User: The target is an orphan protein from Pleioneaceae, possibly just one domain of it: MIRTSKYFLGFLIVLVAGAVWQVQAHQQKESITTILFNERTGNVEVAHRFYIHDAEHAIKQILGKQADLIKQSQTQSAFAQYVQKRFSLQFNSDSPLILELLGQEVKGKFFWVYQEVKYAQIPQRVSVKFDALMDIWPAQRNIINVEGIDTEKSRSVALLSNQTQKTINL

The starting design is a helical minibinder of 80 residues: SDDDELRRAQDDLRRYLDEIRDFLERMGDFDDDEYDERRRNLRDLIERAERALDRGDLDEIERFLKEVRKARMMLMRFRR

The two are predicted to dock like this:
């Protein structure tokens, strides 16, 4: 074997490492929050979805290594309360809404947190602040979708550690 | 007044039950034991809540409001 094969092996190792990096980047730390204006109930309804592995890692840092998000309802409730404290929703220039925590659910690969509050009319804009899990890892992306408005398309933004709050025109 | 509070609670519960009924219409073609259990639970909840509406007992209606609000949280996963 020649010197070129040593460089080819080193090049191949770099390519494989890069491919592994790309696969891990496609599994970026993210959450999805949907804010639904539900005309039928008169509530703005908020559903947060986390990967259960990410939620468990976070709650173990908060409560300790003995915390078990899958088996312990108290641990599930603690993570939901953590999420509620981190999420803020504001209509127009008004004070932030006081959202009621309805509960949480473990389902498949995901952990869900649900909140709601009554609304009078759809605002002209919403401001959303959501930094959940960004205190655990800075690469967290918190995706916010707004639905149930008089359009065919959802409004969507991503919140990042360098911009944890955005305003969405409705 | 107490009568106004009862009417508001009844109206709220009817609205939530209407959403659950609408969900049950859309849920139909899942062939999954978990979804079958959810459908049965939602039908049972509707029946019990309807009887509470007929009785007109505010405390009972408020208890069903809590139960129905929790049951509705799982509907948010199927909003399409």
């Amino acid at each position: 074997m020649i010197r070129t094969s040593k460089y080819f092996l080193g090049f191949l190792i770099v390519l494989v490492a890069g491919a592994v990096w790309q696969v891990q980047a496609h599994q970026q730390k993210e959450s999805i929050t949907t804010i639904l204006f539900n005309e039928r109930t008169g509530n703005v309804e908020v559903a947060h979805r986390f990967y259960i592995h990410d939620a468990e890692h976070a709650i173990k840092q908060i409560l300790g290594k003995q915390a078990d998000l899958i088996k312990q309802s108290q641990t599930q409730s603690a993570f939901a309360q953590y999420v509620q404290k981190r999420f803020s929703l504001q209509f127009n220039s008004d004070s932030p809404l006081i959202l009621e925590l309805l509960g949480q659910e473990v389902k498949g690969k995901f952990f869900w947190v649900y909140q709601e509050v009554k609304y009078a009319q759809i605002p002209q804009r919403v401001s959303v602040k959501f930094d959940a899990l960004m205190d655990i890892w800075p690469a967290q992306r918190n995706i916010i979708n707004v639905e149930g408005i008089d359009t065919e398309k959802s409004r969507s933004v991503a919140l990042l550690s360098n911009q944890t709050q955005k305003t969405i025109n409705l | 007044s107490d009568d106004d509070e009862l009417r508001r609670a009844q109206d709220d519960l009817r609205r939530y039950l209407d959403e659950i009924r609408d969900f049950l219409e859309r849920m139909g073609d899942f062939d999954d034991d978990e979804y079958d259990e959810r459908r049965r639970n939602l039908r049972d909840l509707i029946e019990r809540a309807e009887r509470a509406l007929d009785r007109g007992d505010l405390d009972e209606i408020e208890r069903f409001l809590k139960e129905v609000r929790k049951a509705r949280m799982m509907l948010m996963r199927f909003r399409r």

Where does it sit?

Expert: It lies across the target's strands and a loop carrying Arg40 and Thr41, a surface mixing charged and hydrophobic side chains. All structures and outcomes here are computed, with no experiment behind them.

User: With the start as the baseline, what happens when binder aspartate 18 goes to glutamate, aspartate 22 to arginine, arginine 38 to phenylalanine and methionine 74 to phenylalanine?

Expert: Both aspartates graze target Arg40, Arg38 pairs with target Glu105, and Met74 brushes target Glu105 and Tyr114. The modelled interaction gets much weaker, with no reliable placement. Losing the salt bridge may contribute, but four mutations share the blame.

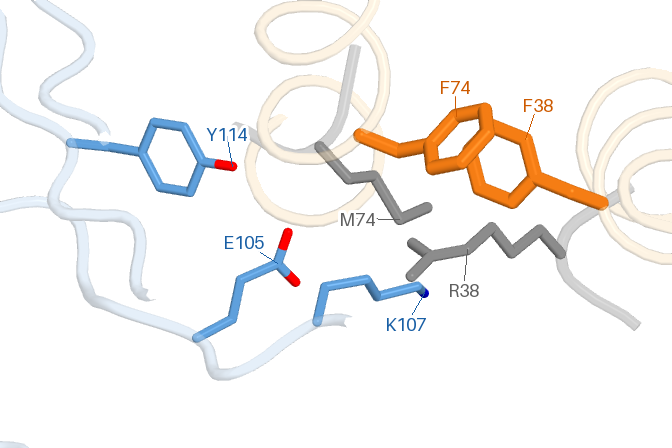
Methionine 74 and arginine 38 to phenylalanine near target Glu105, Lys107 and Tyr114, with old side chains gray, new ones orange and target residues blue. Only one of the repeated predictions is pictured each time, with dashes for its possible hydrogen bonds; some don't hold up in repeat predictions, and the text doesn't count them.

User: What about phenylalanine 23 to isoleucine, arginine 26 to aspartate, methionine 74 to isoleucine and phenylalanine 78 to methionine?

Expert: Only Met74 reaches the target, and lightly. This candidate is more likely to bind, by the model, and becomes the baseline. The binder shifts, and its Ile74 and Lys70 settle against target Tyr114. Better packing around that ring may help, though no mutation is isolated.

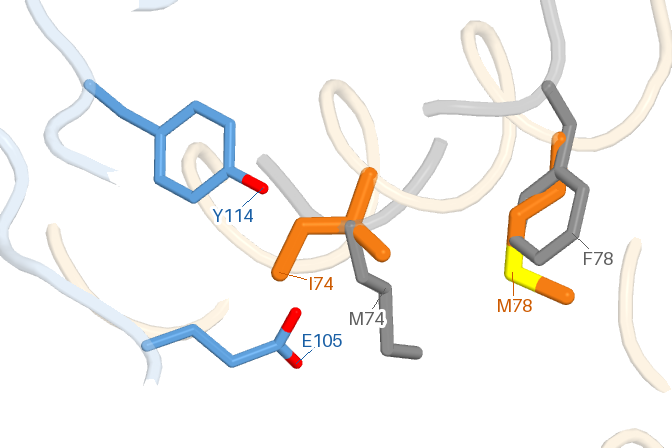
Methionine 74 to isoleucine and phenylalanine 78 to methionine, with target Glu105 and Tyr114.

User: And methionine 73 to phenylalanine?

Expert: Met73, on the binder's third helix, rests on target Glu45, Tyr114 and Glu116. The mutation is predicted to weaken binding. The ring also reaches target Ala47 and Leu102, but binder Arg77 loses its contacts with target Trp112 and Tyr114. A flexible chain probably fits better here.

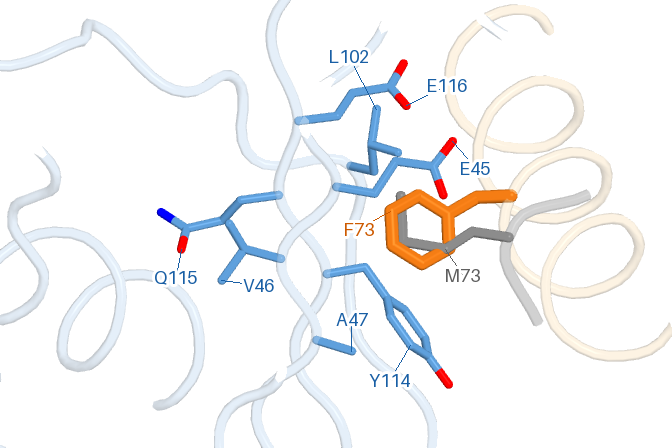
Methionine 73 to phenylalanine among target Glu45, Ala47, Leu102, Tyr114 and Glu116.

User: Lysine 66 to methionine, with arginine 77 to serine?

Expert: Lys66 leans on target Glu100, while Arg77 lies against target Trp112 and hydrogen-bonds to Tyr114. The candidate is far less likely to bind, by the model, and has no dependable pose. Two positive charges vanish beside an acid-rich surface, and either loss could matter.

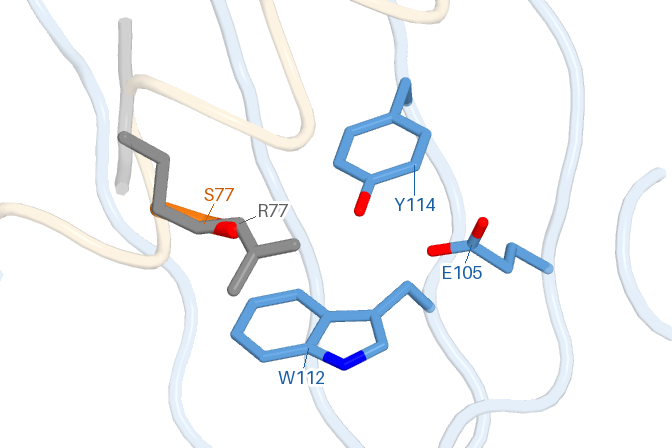
Arginine 77 to serine beside target Glu105, Trp112 and Tyr114.

User: Suppose lysine 70 goes to arginine, arginine 72 to lysine, methionine 73 to serine and isoleucine 74 to phenylalanine.

Expert: Lys70 lies along target Leu102, Gly103 and Tyr114, hydrogen-bonding to the Gln104 backbone. Arg72 touches target Thr41, and Met73 and Ile74 share target Tyr114. Predicted binding weakens sharply, leaving no trustworthy placement. Net charge is unchanged, so shape is the likelier problem.

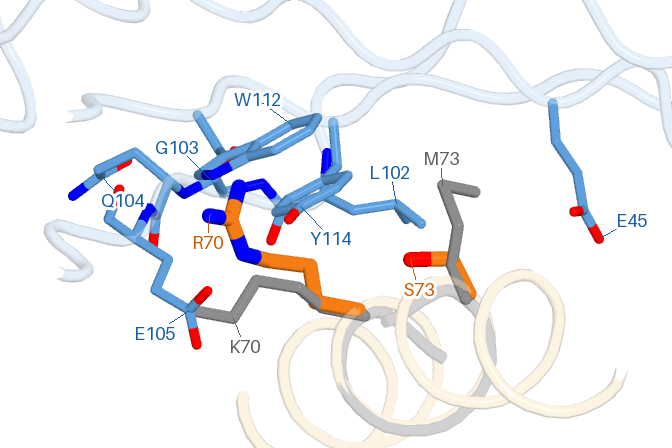
Methionine 73 to serine and lysine 70 to arginine, overlaid on the earlier pose near target Leu102, Gln104 and Tyr114.

User: What does glutamate 19 to glutamine do?

Expert: Glu19, on the binder's first helix, has no lasting target contact. The modelled interaction gets much stronger, making this the baseline. Gln19 has no lasting contact either; binder Met76 gains target Thr41, and binder Arg77 loses its hydrogen bond to target Tyr114. These changes do not explain so large a gain.

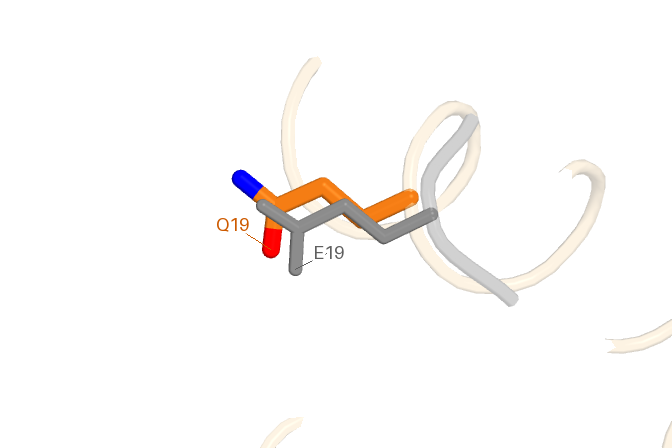
Glutamate 19 to glutamine, with no target residue near enough to draw.

User: Lysine 66 to glutamate, plus arginine 80 to lysine?

Expert: Lys66 touches target Glu100, and Arg80, at the binder's tail, rests on target Leu36 and pairs with Glu147. The pair is predicted to weaken binding greatly. Neither replacement holds a contact. Glutamate may be repelled by target Glu100, and lysine may lack arginine's reach.

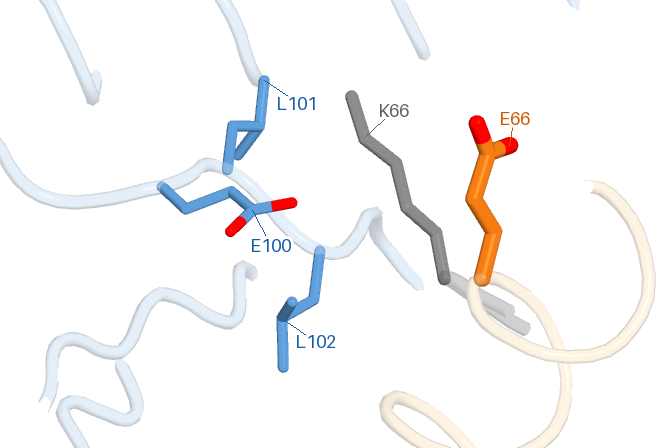
Lysine 66 to glutamate near target Glu100, Leu101 and Leu102.

User: Aspartate 4 to arginine?

Expert: Asp4 sits on the first helix, clear of the target. Predicted binding is about the same, so the baseline stays. Arg4 also touches nothing on the target, presumably too distant for its charge to matter.

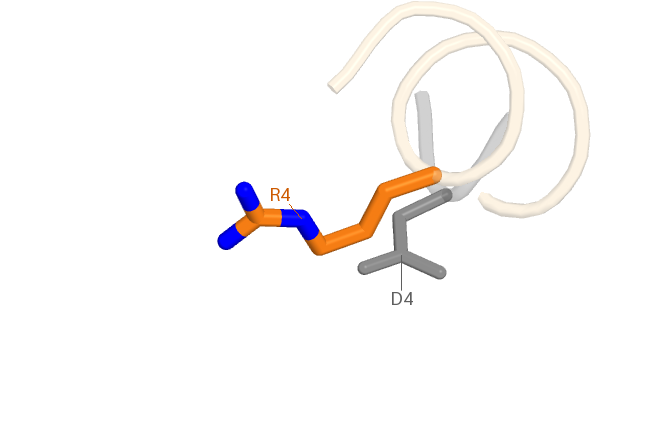
Aspartate 4 to arginine, with no target residue within drawing range.

User: How about lysine 70 to glutamate and arginine 72 to phenylalanine?

Expert: Lys70 contacts target Gly103, Tyr114 and the Gln104 backbone, and Arg72 meets target Thr41. By the model, the candidate is much less likely to bind, and no convincing pose emerges. Neither new side chain can donate a hydrogen bond or offset the target's glutamates, which may explain it.

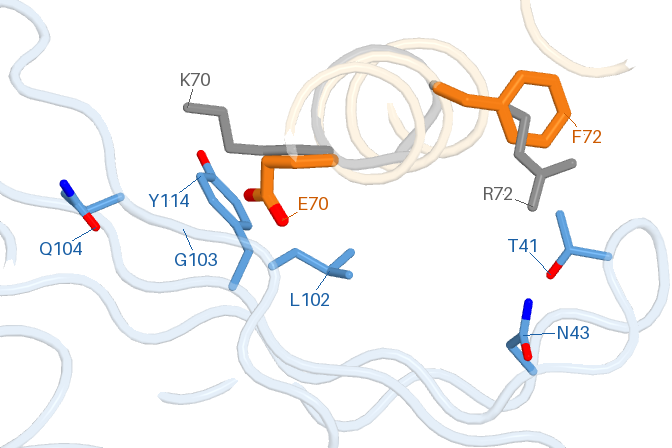
Lysine 70 to glutamate and arginine 72 to phenylalanine, overlaid on the earlier pose by target Thr41, Gln104 and Tyr114.

User: Take lysine 70 to arginine, isoleucine 74 to leucine, arginine 77 to serine and arginine 80 to methionine.

Expert: Lys70 and Ile74 meet target Tyr114, Arg77 now touches target Ala47, and Arg80 holds target Leu36 and Glu147. The modelled interaction gets far weaker, without a credible placement. Even the conservative swaps cannot be judged separately, since two arginines disappear alongside them.

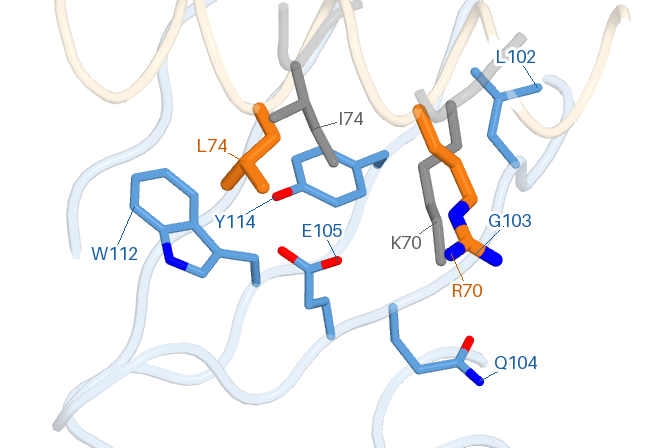
Lysine 70 to arginine and isoleucine 74 to leucine near target Leu102, Gln104 and Tyr114.

User: And arginine 69 to lysine, arginine 72 to phenylalanine, isoleucine 74 to serine and arginine 80 to leucine?

Expert: Arg69 bridges target Glu100 and Glu116 and rests on Leu102; the others touch target Thr41, Tyr114, and Leu36 with Glu147, respectively. Predicted binding drops steeply. The binder sits differently, with no replacement in steady contact, perhaps because charge and packing are removed together.

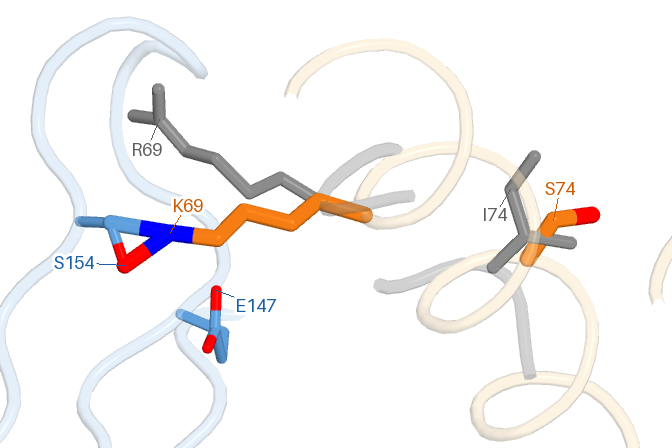
Arginine 69 to lysine and isoleucine 74 to serine, with the old binder overlaid on the new pose near target Glu147 and Ser154.

User: What if arginine 69 to lysine comes with methionine 76 to aspartate?

Expert: Arg69 holds those same two glutamates, and Met76 lies against target Arg40 and Thr41. The modelled interaction hardly changes, and the baseline stands. Lys69 keeps target Glu100 and Leu102 but loses Glu116, while Asp76 pairs with target Arg40. One salt bridge may compensate for the other.

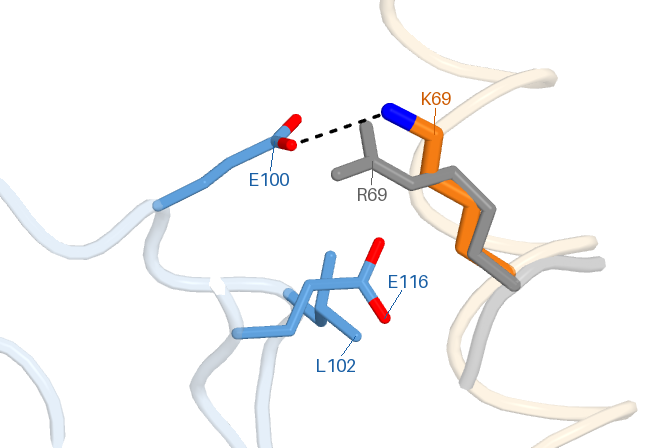
Arginine 69 to lysine beside target Glu100, Leu102 and Glu116.

User: Leucine 13 to isoleucine and tyrosine 16 to glutamine?

Expert: Neither first-helix residue keeps a target contact. The candidate is far more likely to bind, by the model, and becomes the baseline. The replacements make no steady contact, but binder Ile23 and Asp26 engage target Arg40, and binder Glu34 replaces Glu37 in pairing with target Lys107. The effect seems indirect, perhaps through how the helices settle.

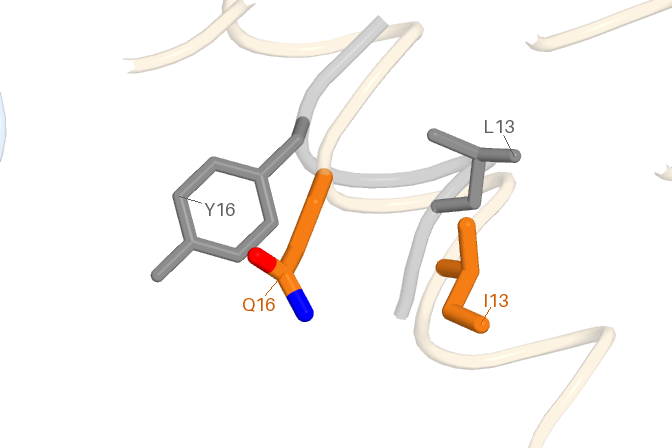
Leucine 13 to isoleucine and tyrosine 16 to glutamine, with the old binder overlaid on the new pose and no target residue close enough to draw.

User: Lysine 70 to glutamate by itself?

Expert: Lys70 runs along target Leu102, Gly103 and Tyr114 to bond with the Gln104 backbone. This mutation is predicted to weaken binding severely, and no reliable pose remains. Glutamate probably cannot replace the long chain and its hydrogen-bond donor, and it brings negative charge to an acidic region.

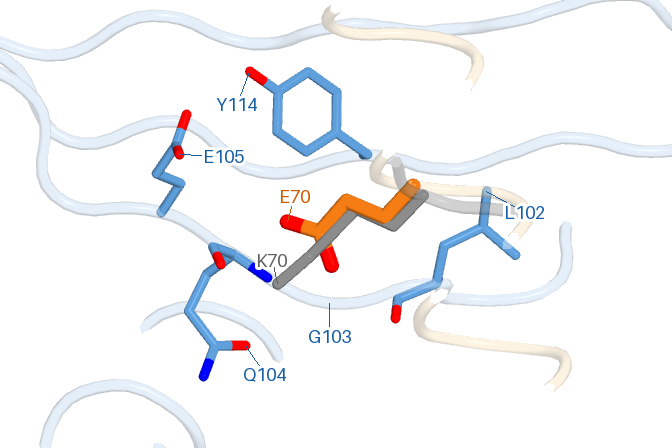
Lysine 70 to glutamate, overlaid on the earlier pose beside target Leu102, Gly103, Gln104 and Tyr114.

User: What about glutamine 19 back to glutamate?

Expert: Gln19 just skims target Arg40, Thr41 and Lys118. Predicted binding stays roughly level, so the baseline keeps glutamine. Glu19 holds no contact, and binder Arg72 loses its salt bridge to target Glu45. Glutamine's earlier advantage apparently depends on the surrounding sequence.

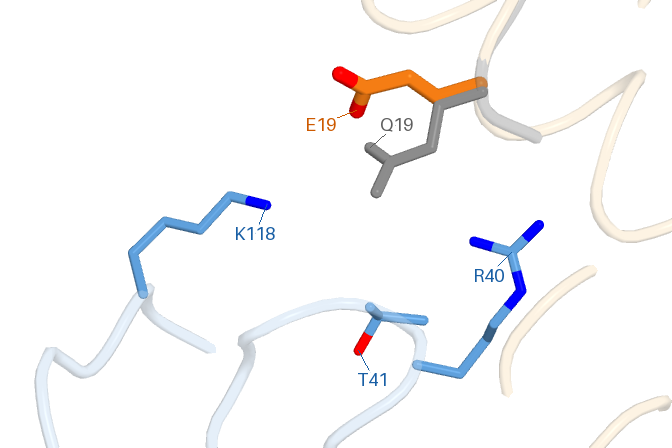
Glutamine 19 to glutamate near target Arg40, Thr41 and Lys118.

User: Arginine 72 to glutamate?

Expert: Arg72 rests on target Thr41 and pairs with target Glu45 and Glu116. The modelled interaction becomes much weaker. Glu72 pairs with target Arg40 instead, while binder Asp26 and Met76 lose their hold on that loop. Repulsion from the two glutamates and competition for Arg40 are plausible causes.

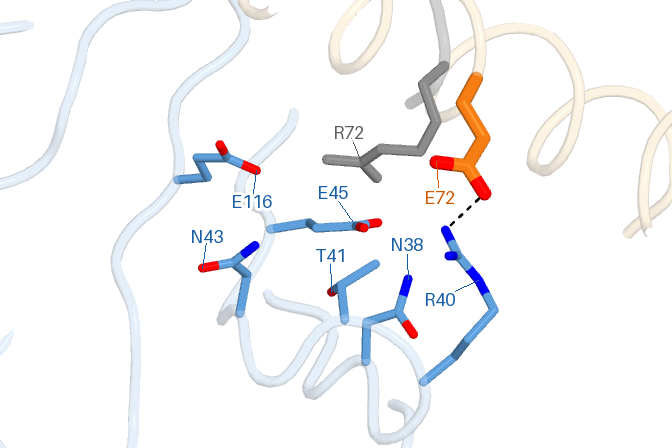
Arginine 72 to glutamate among target Arg40, Thr41, Glu45 and Glu116.

User: Aspartate 22 to tyrosine?

Expert: Asp22 only grazes target Arg40. The candidate is about as likely to bind, by the model, and is not kept. Tyr22 forms no steady contact, suggesting this edge position contributes little.

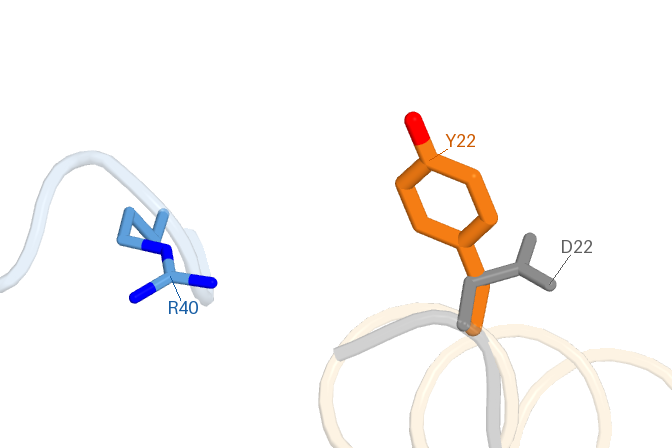
Aspartate 22 to tyrosine near target Arg40.

User: Which design is best overall?

Expert: The baseline carrying Ile13, Gln16, Gln19, Ile23, Asp26, Ile74 and Met78, which is predicted to bind far better than the start: SDDDELRRAQDDIRRQLDQIRDILEDMGDFDDDEYDERRRNLRDLIERAERALDRGDLDEIERFLKEVRKARMILMRMRR

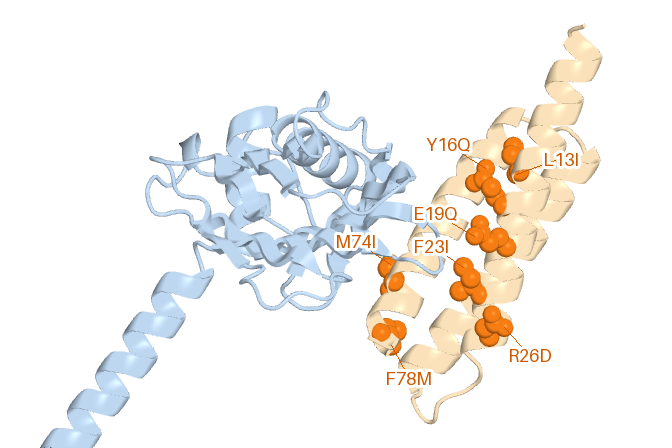
The final complex, with the target pale blue, the binder pale orange and side chains that differ from the start as orange spheres.

User: What does this target want from a binder?

Expert: The predictions favor a positively charged third helix with snug hydrophobic packing. Binder Arg69 and Arg72 pair with target Glu100, Glu116 and Glu45, and binder Lys70 reaches the target's Gln104 backbone. Binder Met73 and Ile74 cover target Tyr114, binder Arg77 meets target Ala47, and binder Arg80 holds target Leu36 and Glu147.

At the edges, binder Ile23, Asp26 and Met76 engage target Arg40, while binder Glu34 and Arg38 pair with target Lys107 and Glu105. Binder Ile13 and Gln16, favored as a pair, appear to help indirectly.

The clearest things to avoid are glutamate at binder position 70 or 72 and phenylalanine at 73. Replacing binder Lys66, Arg77 or Arg80 also looks risky, though that evidence comes only from combined mutations.